The target is the copper type II ascorbate-dependent monooxygenase C-terminal domain-containing protein of a Gammaproteobacteria bacterium, possibly just one domain of it.

Target sequence: MHYTPYGKETTDRSQVGVWFYPEGEEPAERMSGNCACIFPFGWDDIPPHDPAFEQVKSITIDREAHLHSFTPHMHFRGKYMRFYADYPDGTTEELINVAKYNYNWQLSYLYKEPKLVPAGTQIRVVGAFDNSSQNPANPDPERTVPWGNESWDEMFFGVVNYKFTDQAGDD

The binder is an antibody Fv, numbered sequentially along each chain. Every structure and binding effect here is computed, and none is measured.

Starting design: VH: QVQLQESGPGLVKPSETLSLTCTVSGYSNIDEYVDNWIRQPFGKGLEWMGYIKFDGATNFNPSLKNRVTISRDTSKNQFSLKLSSVTAADTAVYYCARTGGFSGLNYWGQGTTVTVSS VL: DIQMTQSPSSLSASVGDRVTITCRASQDTSKLLNWYQQKPGKAPKLLIYYASSLASGVPSRFSGSGSGTDYTFTISSLQPEDIATYFCQQHYGMTATFGGGTKLEIK

In silico complex, binder last:
């Protein structure tokens, strides 16, 4: 995260820390306006045995904003979740790569200093599910897996916490 | 901003195929959209007919699935509805609509009336 | 196959009244329920998504609540421009189902 998405020279000193997210809190309920979330309507069922079934969802940051955190949420089959910024000038930056997702560790990834992004930045979230027998967390590799609230079904939530730079009042 | 507009014949004869096209224009703020057909018989409620996703995947209302086809022409920014073997019960206003990111239908066309009559 | 029962089918109220409309689903929809307003001769307009979140530009007098199978839509102080038919819609299944609608009239 060290170069400008605008094709102009700039300094980006953003860093991401990792904090544990309390088990049992569903990120989408607190941040429903900030989620690159896939819900059951339009969900692609995860095929049996697929070791890396990918799904993608994006949100657009309508005005200039500071990004504060990312909260990935998948269930037992969650393999990885990657967050990208697709900037208005057509360039792309990888924001964070949660390469080894673990459902048992409910993590949020917070910037030590918030990252500035321009108006019109698209946050594109790519997540993969491992429904193979090689995934020791997989309760049933023979199953076609739907969306569901239970851990043996799946979810795709890519929560992005941000604040517009023109907001007054509380953080 | 996304704009949707339905087009197609307003009159269809019984037993024929109803065919409508939705033209999408303007700036989309999401890439993983779901495009829908919904109908409303006069003085009645809304009936979801089916969708086609940005990647071409489809799903249909089970009560209609043997008669409904939804397809996309990405080169023209269009998606289309075909409803086979129509009867007078298929007379309705037909809407196309797109999700706005949380599975809600934020963008609707104006609707087009289709009458099934000999 | 999720069925939506919306009530009442019609409602008459005065300006300033609190108006409540309900939807019951045949099974748990996990708050994946939306509310729409349809004015005469117009396409529906999304008001509420995810049971309780206001769509952009929707006045704060509109609200939604509920979970599981029971959902409520409320107008806290009815205004003349709220004459419309209101619909709920579930998005929990692979399909979408609308409630039968509530026609709201002002006395």
């Amino acid at each position: 995260m060290h170069y400008t998405p605008y094709g102009k020279e700039t300094t980006d000193r953003s860093q991401v820390g990792v904090w544990f997210y309390p088990e049992g809190e569903e990120p989408a309920e607190r941040m429903s306006g900030n989620c690159a979330c896939i819900f059951p309507f339009g969900w692609d069922d995860i095929p049996p045995h697929d070791p890396a079934f990918e799904q993608v969802k994006s949100i657009t940051i309508d005005r200039e904003a500071h990004l504060h955190s990312f909260t990935p949420h998948m269930h037992f089959r969650g393999k990885y979740m990657r967050f990208y910024a697709d900037y208005p000038d057509g360039t792309t930056e990888e924001l964070i790569n949660v390469a080894k997702y673990n459902y048992n560790w409910q993590l949020s990834y917070l910037y030590k200093e918030p990252k500035l992004v321009p108006a019109g930045t698209q946050i594109r979230v790519v997540g993969a599910f491992d429904n193979s027998s090689q995934n020791p967390a997989n309760p049933d590799p023979e199953r076609t897996v739907p969306w569901g609230n239970e851990s043996w079904d799946e979810m795709f939530f890519g929560v992005v916490n941000y604040k517009f730079t023109d907001q007054a009042g509380d953080d | 901003q996304v704009q949707l507009q339905e087009s197609g014949p307003g009159l269809v004869k019984p037993s024929e195929t109803l065919s409508l096209t939705c033209t999408v224009s303007g700036y989309s703020n999401i890439d993983e959209y779901v495009d829908n057909w919904i109908r409303q018989p006069f003085g009645k409620g809304l009936e979801w007919m089916g969708y086609i996703k940005f990647d071409g995947a489809t799903n249909f209302n089970p009560s209609l699935k043997n008669r409904v086809t939804i397809s996309r022409d990405t080169s023209k920014n269009q998606f289309s509805l075909k409803l086979s073997s129509v009867t007078a019960a298929d007379t309705a206003v037909y809407y196309c609509a797109r999700t706005g990111g949380f599975s809600g239908l934020n963008y609707w066309g104006q609707g087009t009336t289709v009458t099934v009559s000999s | 196959d999720i069925q939506m029962t919306q009530s009442p089918s019609s409602l008459s109220a005065s300006v300033g009244d609190r108006v409540t409309i309900t939807c019951r689903a045949s099974q748990d929809t996990s708050k994946l329920l939306n509310w729409y307003q349809q004015k005469p001769g117009k396409a529906p307009k999304l008001l509420i998504y995810y049971a309780s979140s206001l769509a952009s530009g929707v006045p704060s007098r509109f609200s939604g609540s509920g979970s599981g199978t029971d959902y409520t839509f409320t107008i806290s102080s009815l205004q003349p421009e709220d004459i419309a038919t209101y619909f709920c819609q579930q998005h929990y299944g692979m399909t979408a189902t609308f409630g039968g609608g509530t026609k709201l009239e002002i006395k």

The site on the target combines a loop running through Phe39, Pro40, Phe41, Gly42 and Asp44 with a strand from Val56 to Thr60, neighbored by Gln122 and Arg124. Each trial modifies the working design, the best so far, and is compared with it. Binder residues are marked heavy or light.

Q: Heavy Leu105, in CDR-H3, has no steady contact with the target. What does heavy p.Leu105Phe do?

A: It comes out ahead in the prediction and joins the working design. The new ring only grazes target Phe41, but the pose shifts. Heavy Tyr51 and light Gly93 gain hydrogen bonds to the backbone of target Gly42 and Phe41, respectively, while some strand contacts are lost. The benefit probably comes from better seating on the loop.

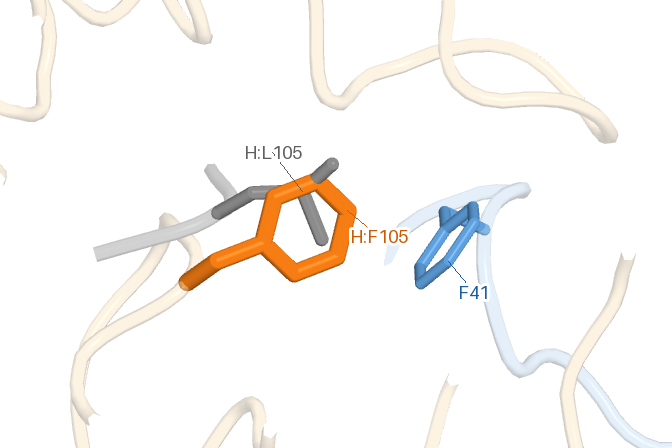
Heavy p.Leu105Phe beside target Phe41, with the old side chain gray, the new one orange and the target blue. These views use one predicted model apiece and draw its polar contacts as dashes; some don't hold up in repeat predictions, and the text doesn't count them.

Q: Heavy Glu32, in CDR-H1, rests on target Val56 and hydrogen-bonds to Ser58. How does heavy p.Glu32Arg fare?

A: It scores below the working design. Arginine keeps the Val56 contact but loses the Ser58 bond, which in this pose seems to go uncompensated.

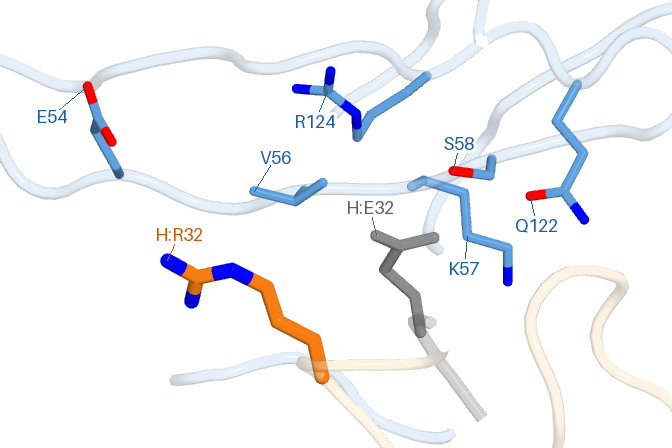
Heavy p.Glu32Arg near target Val56, Ser58 and Arg124.

Q: Heavy Thr99 brushes target Phe41. Light Tyr92, in CDR-L3, lies against target Phe39, Pro40 and Trp147 and shares a backbone hydrogen bond with Phe41. What about heavy p.Thr99Tyr + light p.Tyr92Asp?

A: The calculation strongly disfavors the pair and finds no reliable pose. Aspartate puts a charge against nonpolar rings, and tyrosine may crowd Phe41. Either could be responsible.

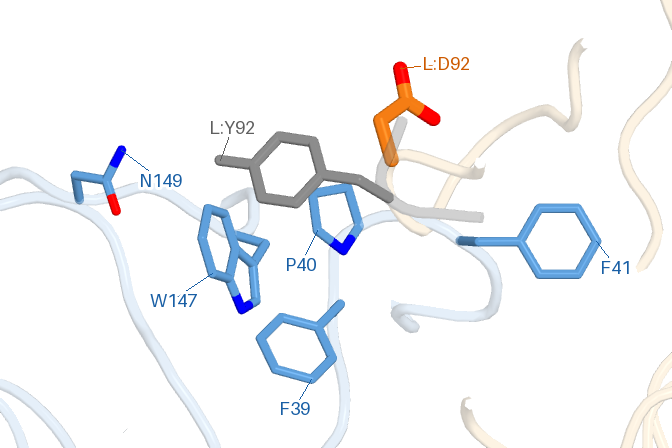
Light p.Tyr92Asp overlaid on the earlier pose, near target Phe39, Pro40 and Trp147.

Q: In CDR-H2, heavy Tyr51 covers target Phe41 and Gly42, and heavy Lys53 forms a salt bridge with target Asp44. Both hydrogen-bond to the Gly42 backbone. What follows from heavy p.Tyr51Asp + p.Lys53Leu?

A: The variant is predicted to bind far more weakly, and its placement is uncertain. It gives up a ring and a positive charge while bringing an acid near Asp44, all plausible costs.

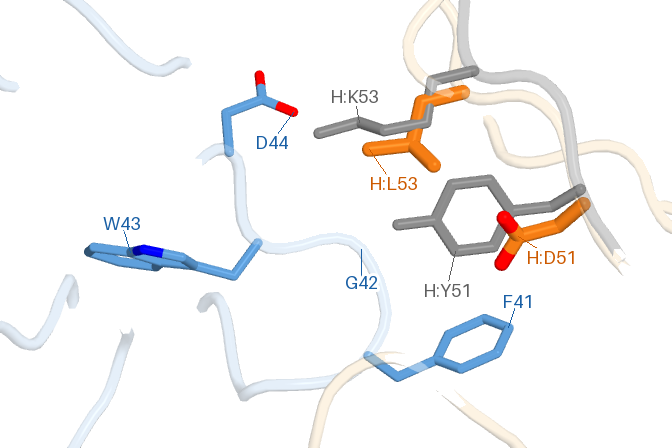
Heavy p.Tyr51Asp + p.Lys53Leu overlaid on the earlier pose, near target Phe41, Gly42 and Asp44.

Q: Heavy Tyr51 and Lys53 hold target Gly42, while heavy Phe102 skims target Thr60 and Asp62. How does heavy p.Tyr51Ile + p.Lys53His + p.Phe102Tyr compare?

A: It falls far behind in the prediction, with no dependable pose. Isoleucine has no hydroxyl, and histidine is shorter than lysine and mostly neutral, so the hold on Gly42 and Asp44 may fail. The part played by heavy Tyr102 is unknown.

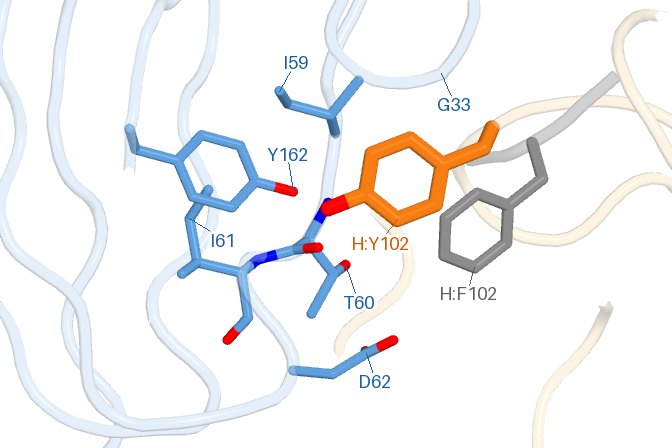
Heavy p.Phe102Tyr overlaid on the earlier pose, near target Thr60 and Asp62.

Q: Heavy Tyr51 hydrogen-bonds to the backbone of target Gly42, and light Gly93 to that of Phe41. What happens with heavy p.Tyr51Phe + light p.Gly93Leu?

A: The pair is predicted to destabilize the complex greatly, leaving no trustworthy pose. Phenylalanine lacks the hydroxyl that presumably binds Gly42, and leucine adds bulk where the backbones meet.

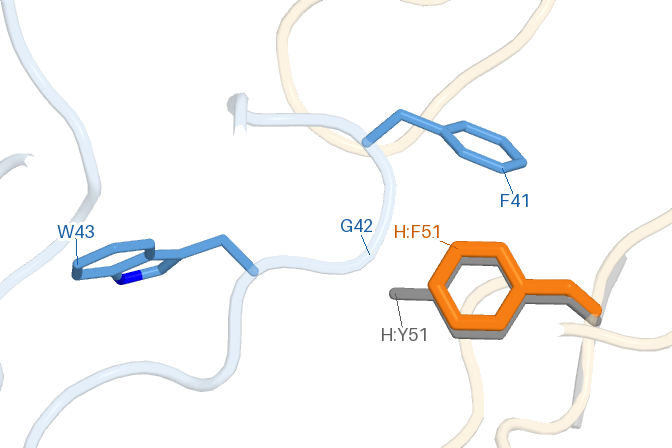
Heavy p.Tyr51Phe overlaid on the earlier pose, near target Phe41 and Gly42.

Q: Heavy Glu32 contacts target Val56 and Ser58, and light Leu32, in CDR-L1, leans on target Phe39. What is the effect of heavy p.Glu32Lys + light p.Leu32Phe?

A: This scores far below the working design and cannot be placed with confidence. Lysine may forfeit the Ser58 bond, or the ring may fit poorly against Phe39. The trial cannot separate the two.

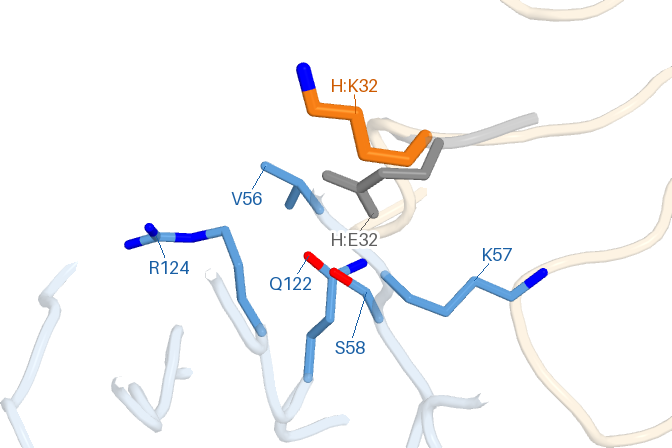
Heavy p.Glu32Lys near target Val56, Ser58 and Arg124.

Q: Light Gly93 pairs its backbone with that of target Phe41. What does light p.Gly93Leu do alone?

A: It comes out behind in the prediction. Leucine only brushes target Pro40 and Phe41, the backbone bond disappears, and light Tyr92 leaves Pro40 as the pose shifts. Glycine probably allows a closer approach. The setback is smaller than when heavy p.Tyr51Phe came with it, suggesting that the hydroxyl matters too.

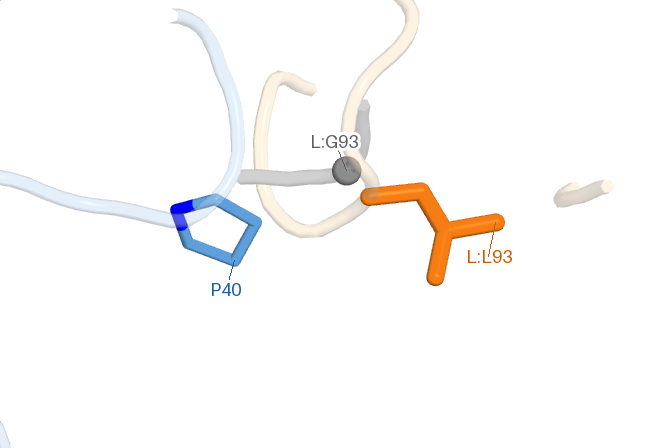
Light p.Gly93Leu beside target Pro40.

Q: Heavy Tyr51 sits on target Phe41 and Gly42, and light Tyr50, in CDR-L2, on target Gly33. Where does heavy p.Tyr51Phe + light p.Tyr50Asn land?

A: It is heavily disfavored by the calculation, and no clear pose emerges. The missing heavy-chain hydroxyl is again a suspect, though losing the light-chain ring could also contribute.

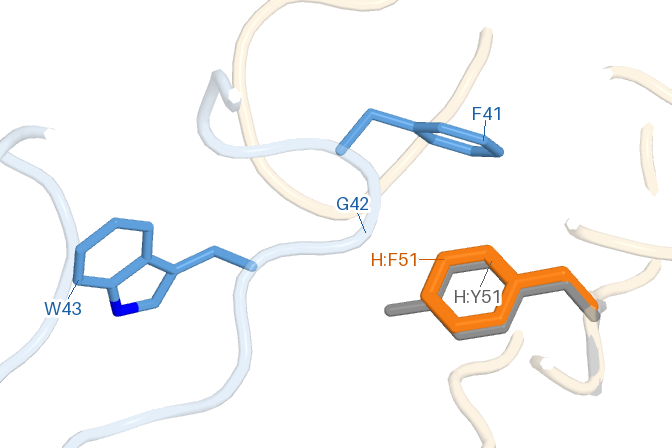
Heavy p.Tyr51Phe overlaid on the earlier pose, beside target Phe41, Gly42 and Trp43.

Q: Heavy Ile30 grazes target Thr60 and Gln122, heavy Ala57 grazes target Asp44, and light Leu32 rests on target Phe39. What comes of heavy p.Ile30Glu + p.Ala57Gln + light p.Leu32Trp?

A: Weaker binding is predicted. Yet the glutamate hydrogen-bonds to target Thr60, the glutamine bonds to the backbone of target Trp43 and lies against Asp44, and the tryptophan keeps the Phe39 contact. These contacts do not explain the decline.

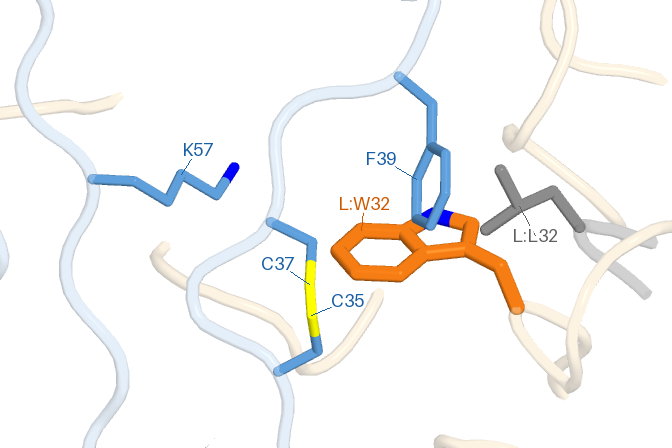
Light p.Leu32Trp near target Cys35, Cys37 and Phe39.

Q: Heavy Lys53 engages target Gly42 and Asp44. Heavy Gly101 skims target Ser58 and Ile59, and light Thr95 skims target Phe41. How does heavy p.Lys53Tyr + p.Gly101His + light p.Thr95Asn perform?

A: It scores far below the working design, without a credible pose. Tyrosine cannot form the salt bridge, and histidine may crowd the strand, but neither effect is isolated.

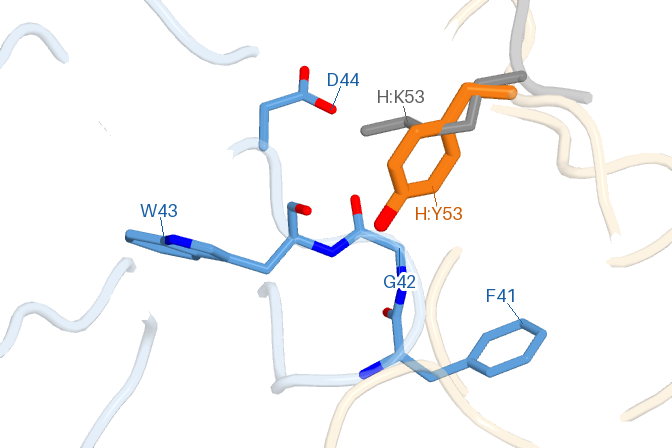
Heavy p.Lys53Tyr overlaid on the earlier pose, near target Gly42 and Asp44.

Q: Heavy Val34, in CDR-H1, just reaches target Phe41, and heavy Phe54, in CDR-H2, makes no lasting contact. What does heavy p.Val34Leu + p.Phe54Tyr bring?

A: The pair is predicted to stabilize the complex, and both replacements are kept. Leucine settles against target Phe41 and Gly42, and tyrosine against target Val56. In the shifted pose, the heavy Gly101 backbone bonds to target Lys57 and heavy Phe102 meets target Cys35, while light Tyr92 leaves target Trp147. Fuller packing on loop and strand is the likely gain, though the credit cannot be divided.

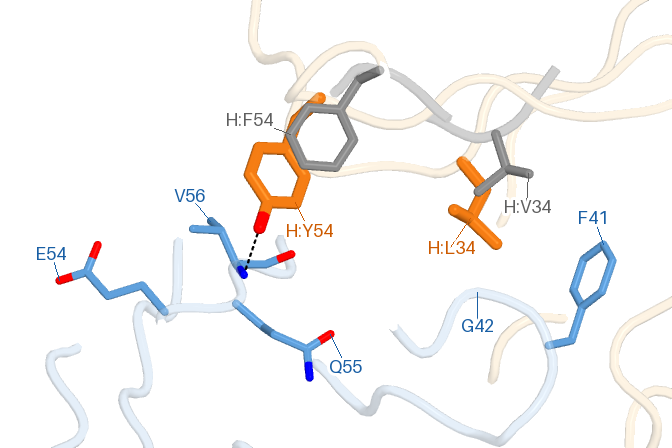
Heavy p.Val34Leu + p.Phe54Tyr near target Phe41, Gly42 and Val56.

Q: Heavy Glu32 now lies against target Val56, Lys57 and Arg124. Heavy Asp55 sits near the like charge of target Asp44, and light Met94 brushes target Pro40 and Phe41. What about heavy p.Glu32Arg + p.Asp55Arg + light p.Met94Gly?

A: The calculation favors it, and all three replacements enter the working design. Heavy Arg32 forms a salt bridge with target Asp86 and a backbone bond with Ser58, despite lying close to positive Arg124. Heavy Arg55 only grazes target Glu54, but the repulsion with Asp44 is gone. Light Gly94 remains in marginal contact. Heavy Tyr33 and Tyr107 gain hydrogen bonds to target Gln122 and Asp62, respectively, while heavy Gly101 loses its bond to Lys57.

Heavy p.Glu32Arg was disfavored alone, so either the changed pose now lets it reach Asp86, or its companions supply the gain.

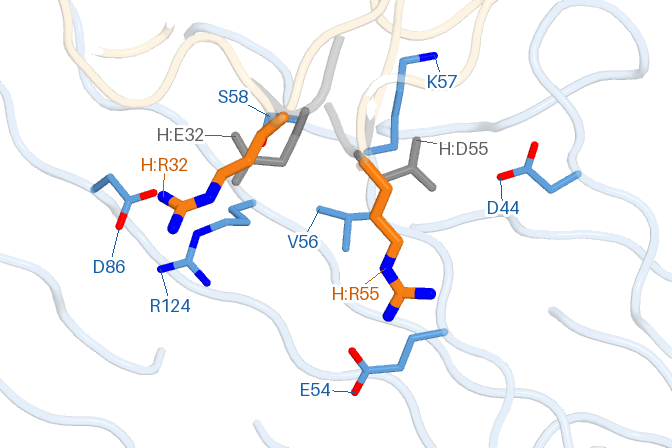
Heavy p.Glu32Arg + p.Asp55Arg near target Asp44, Glu54, Ser58, Asp86 and Arg124.

Q: Heavy Tyr27 rests on target Gln122, heavy Asn36 grazes target Phe41, and light Leu32 contacts target Phe39 and Pro40. What results from heavy p.Tyr27Thr + p.Asn36Phe + light p.Leu32Met?

A: Much weaker binding is predicted, and the pose is unresolved. Threonine may fall short of Gln122, phenylalanine may crowd Phe41, and methionine may fit the loop less well.

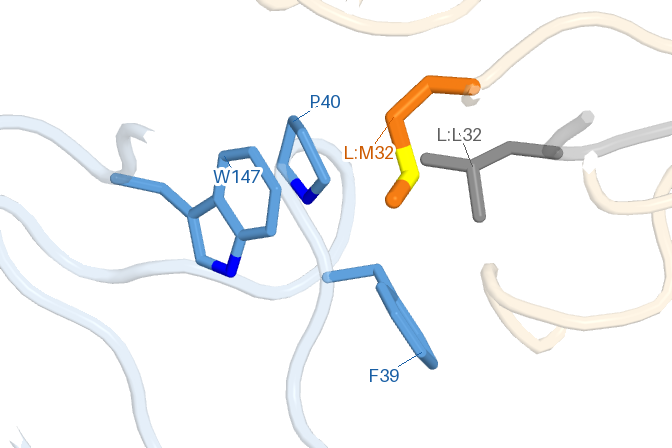
Light p.Leu32Met near target Phe39, Pro40 and Trp147.

The best design overall carries heavy p.Glu32Arg + p.Val34Leu + p.Phe54Tyr + p.Asp55Arg + p.Leu105Phe + light p.Met94Gly. It scores far above the start in the prediction, with a confidently modelled interface.

Final design: VH: QVQLQESGPGLVKPSETLSLTCTVSGYSNIDRYLDNWIRQPFGKGLEWMGYIKYRGATNFNPSLKNRVTISRDTSKNQFSLKLSSVTAADTAVYYCARTGGFSGFNYWGQGTTVTVSS VL: DIQMTQSPSSLSASVGDRVTITCRASQDTSKLLNWYQQKPGKAPKLLIYYASSLASGVPSRFSGSGSGTDYTFTISSLQPEDIATYFCQQHYGGTATFGGGTKLEIK

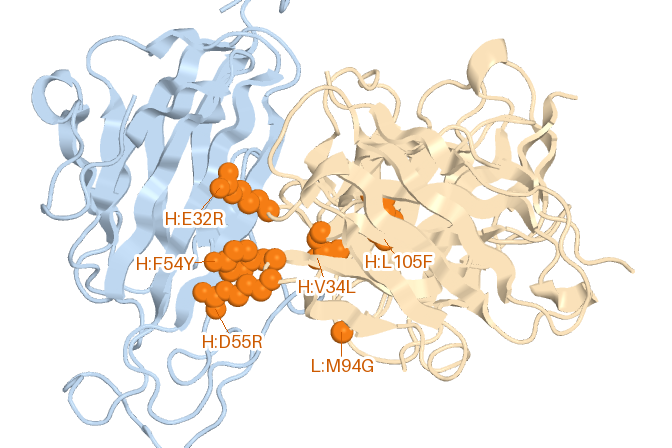
The final complex, with the target pale blue, the binder pale orange and the side chains that differ from the start as orange spheres.

The predictions favor surrounding target Phe41 with nonpolar and aromatic side chains: heavy Leu34, Trp48, Tyr51 and Phe105, with light His91 and Ala96. Light Leu32 and Tyr92 and heavy Phe102 cover the neighboring Phe39 and Pro40. Target Gly42 and Asp44 appear to want a hydroxyl-bearing ring at heavy 51 and a long, positive side chain at heavy 53. Every variant altering either fell far behind in the prediction, though always with other replacements present.

Along the target strand, the favored design sets heavy Tyr54 on Val56 and heavy Tyr33 against Ser58, Thr60 and Gln122. Arginine at heavy 32 appears to suit a pose in which it reaches target Asp86. The calculations argue against bulk at light 93 and, less directly, against acids near target Asp44 or its neighboring nonpolar rings. Extra hydrogen bonds alone do not ensure tighter predicted binding.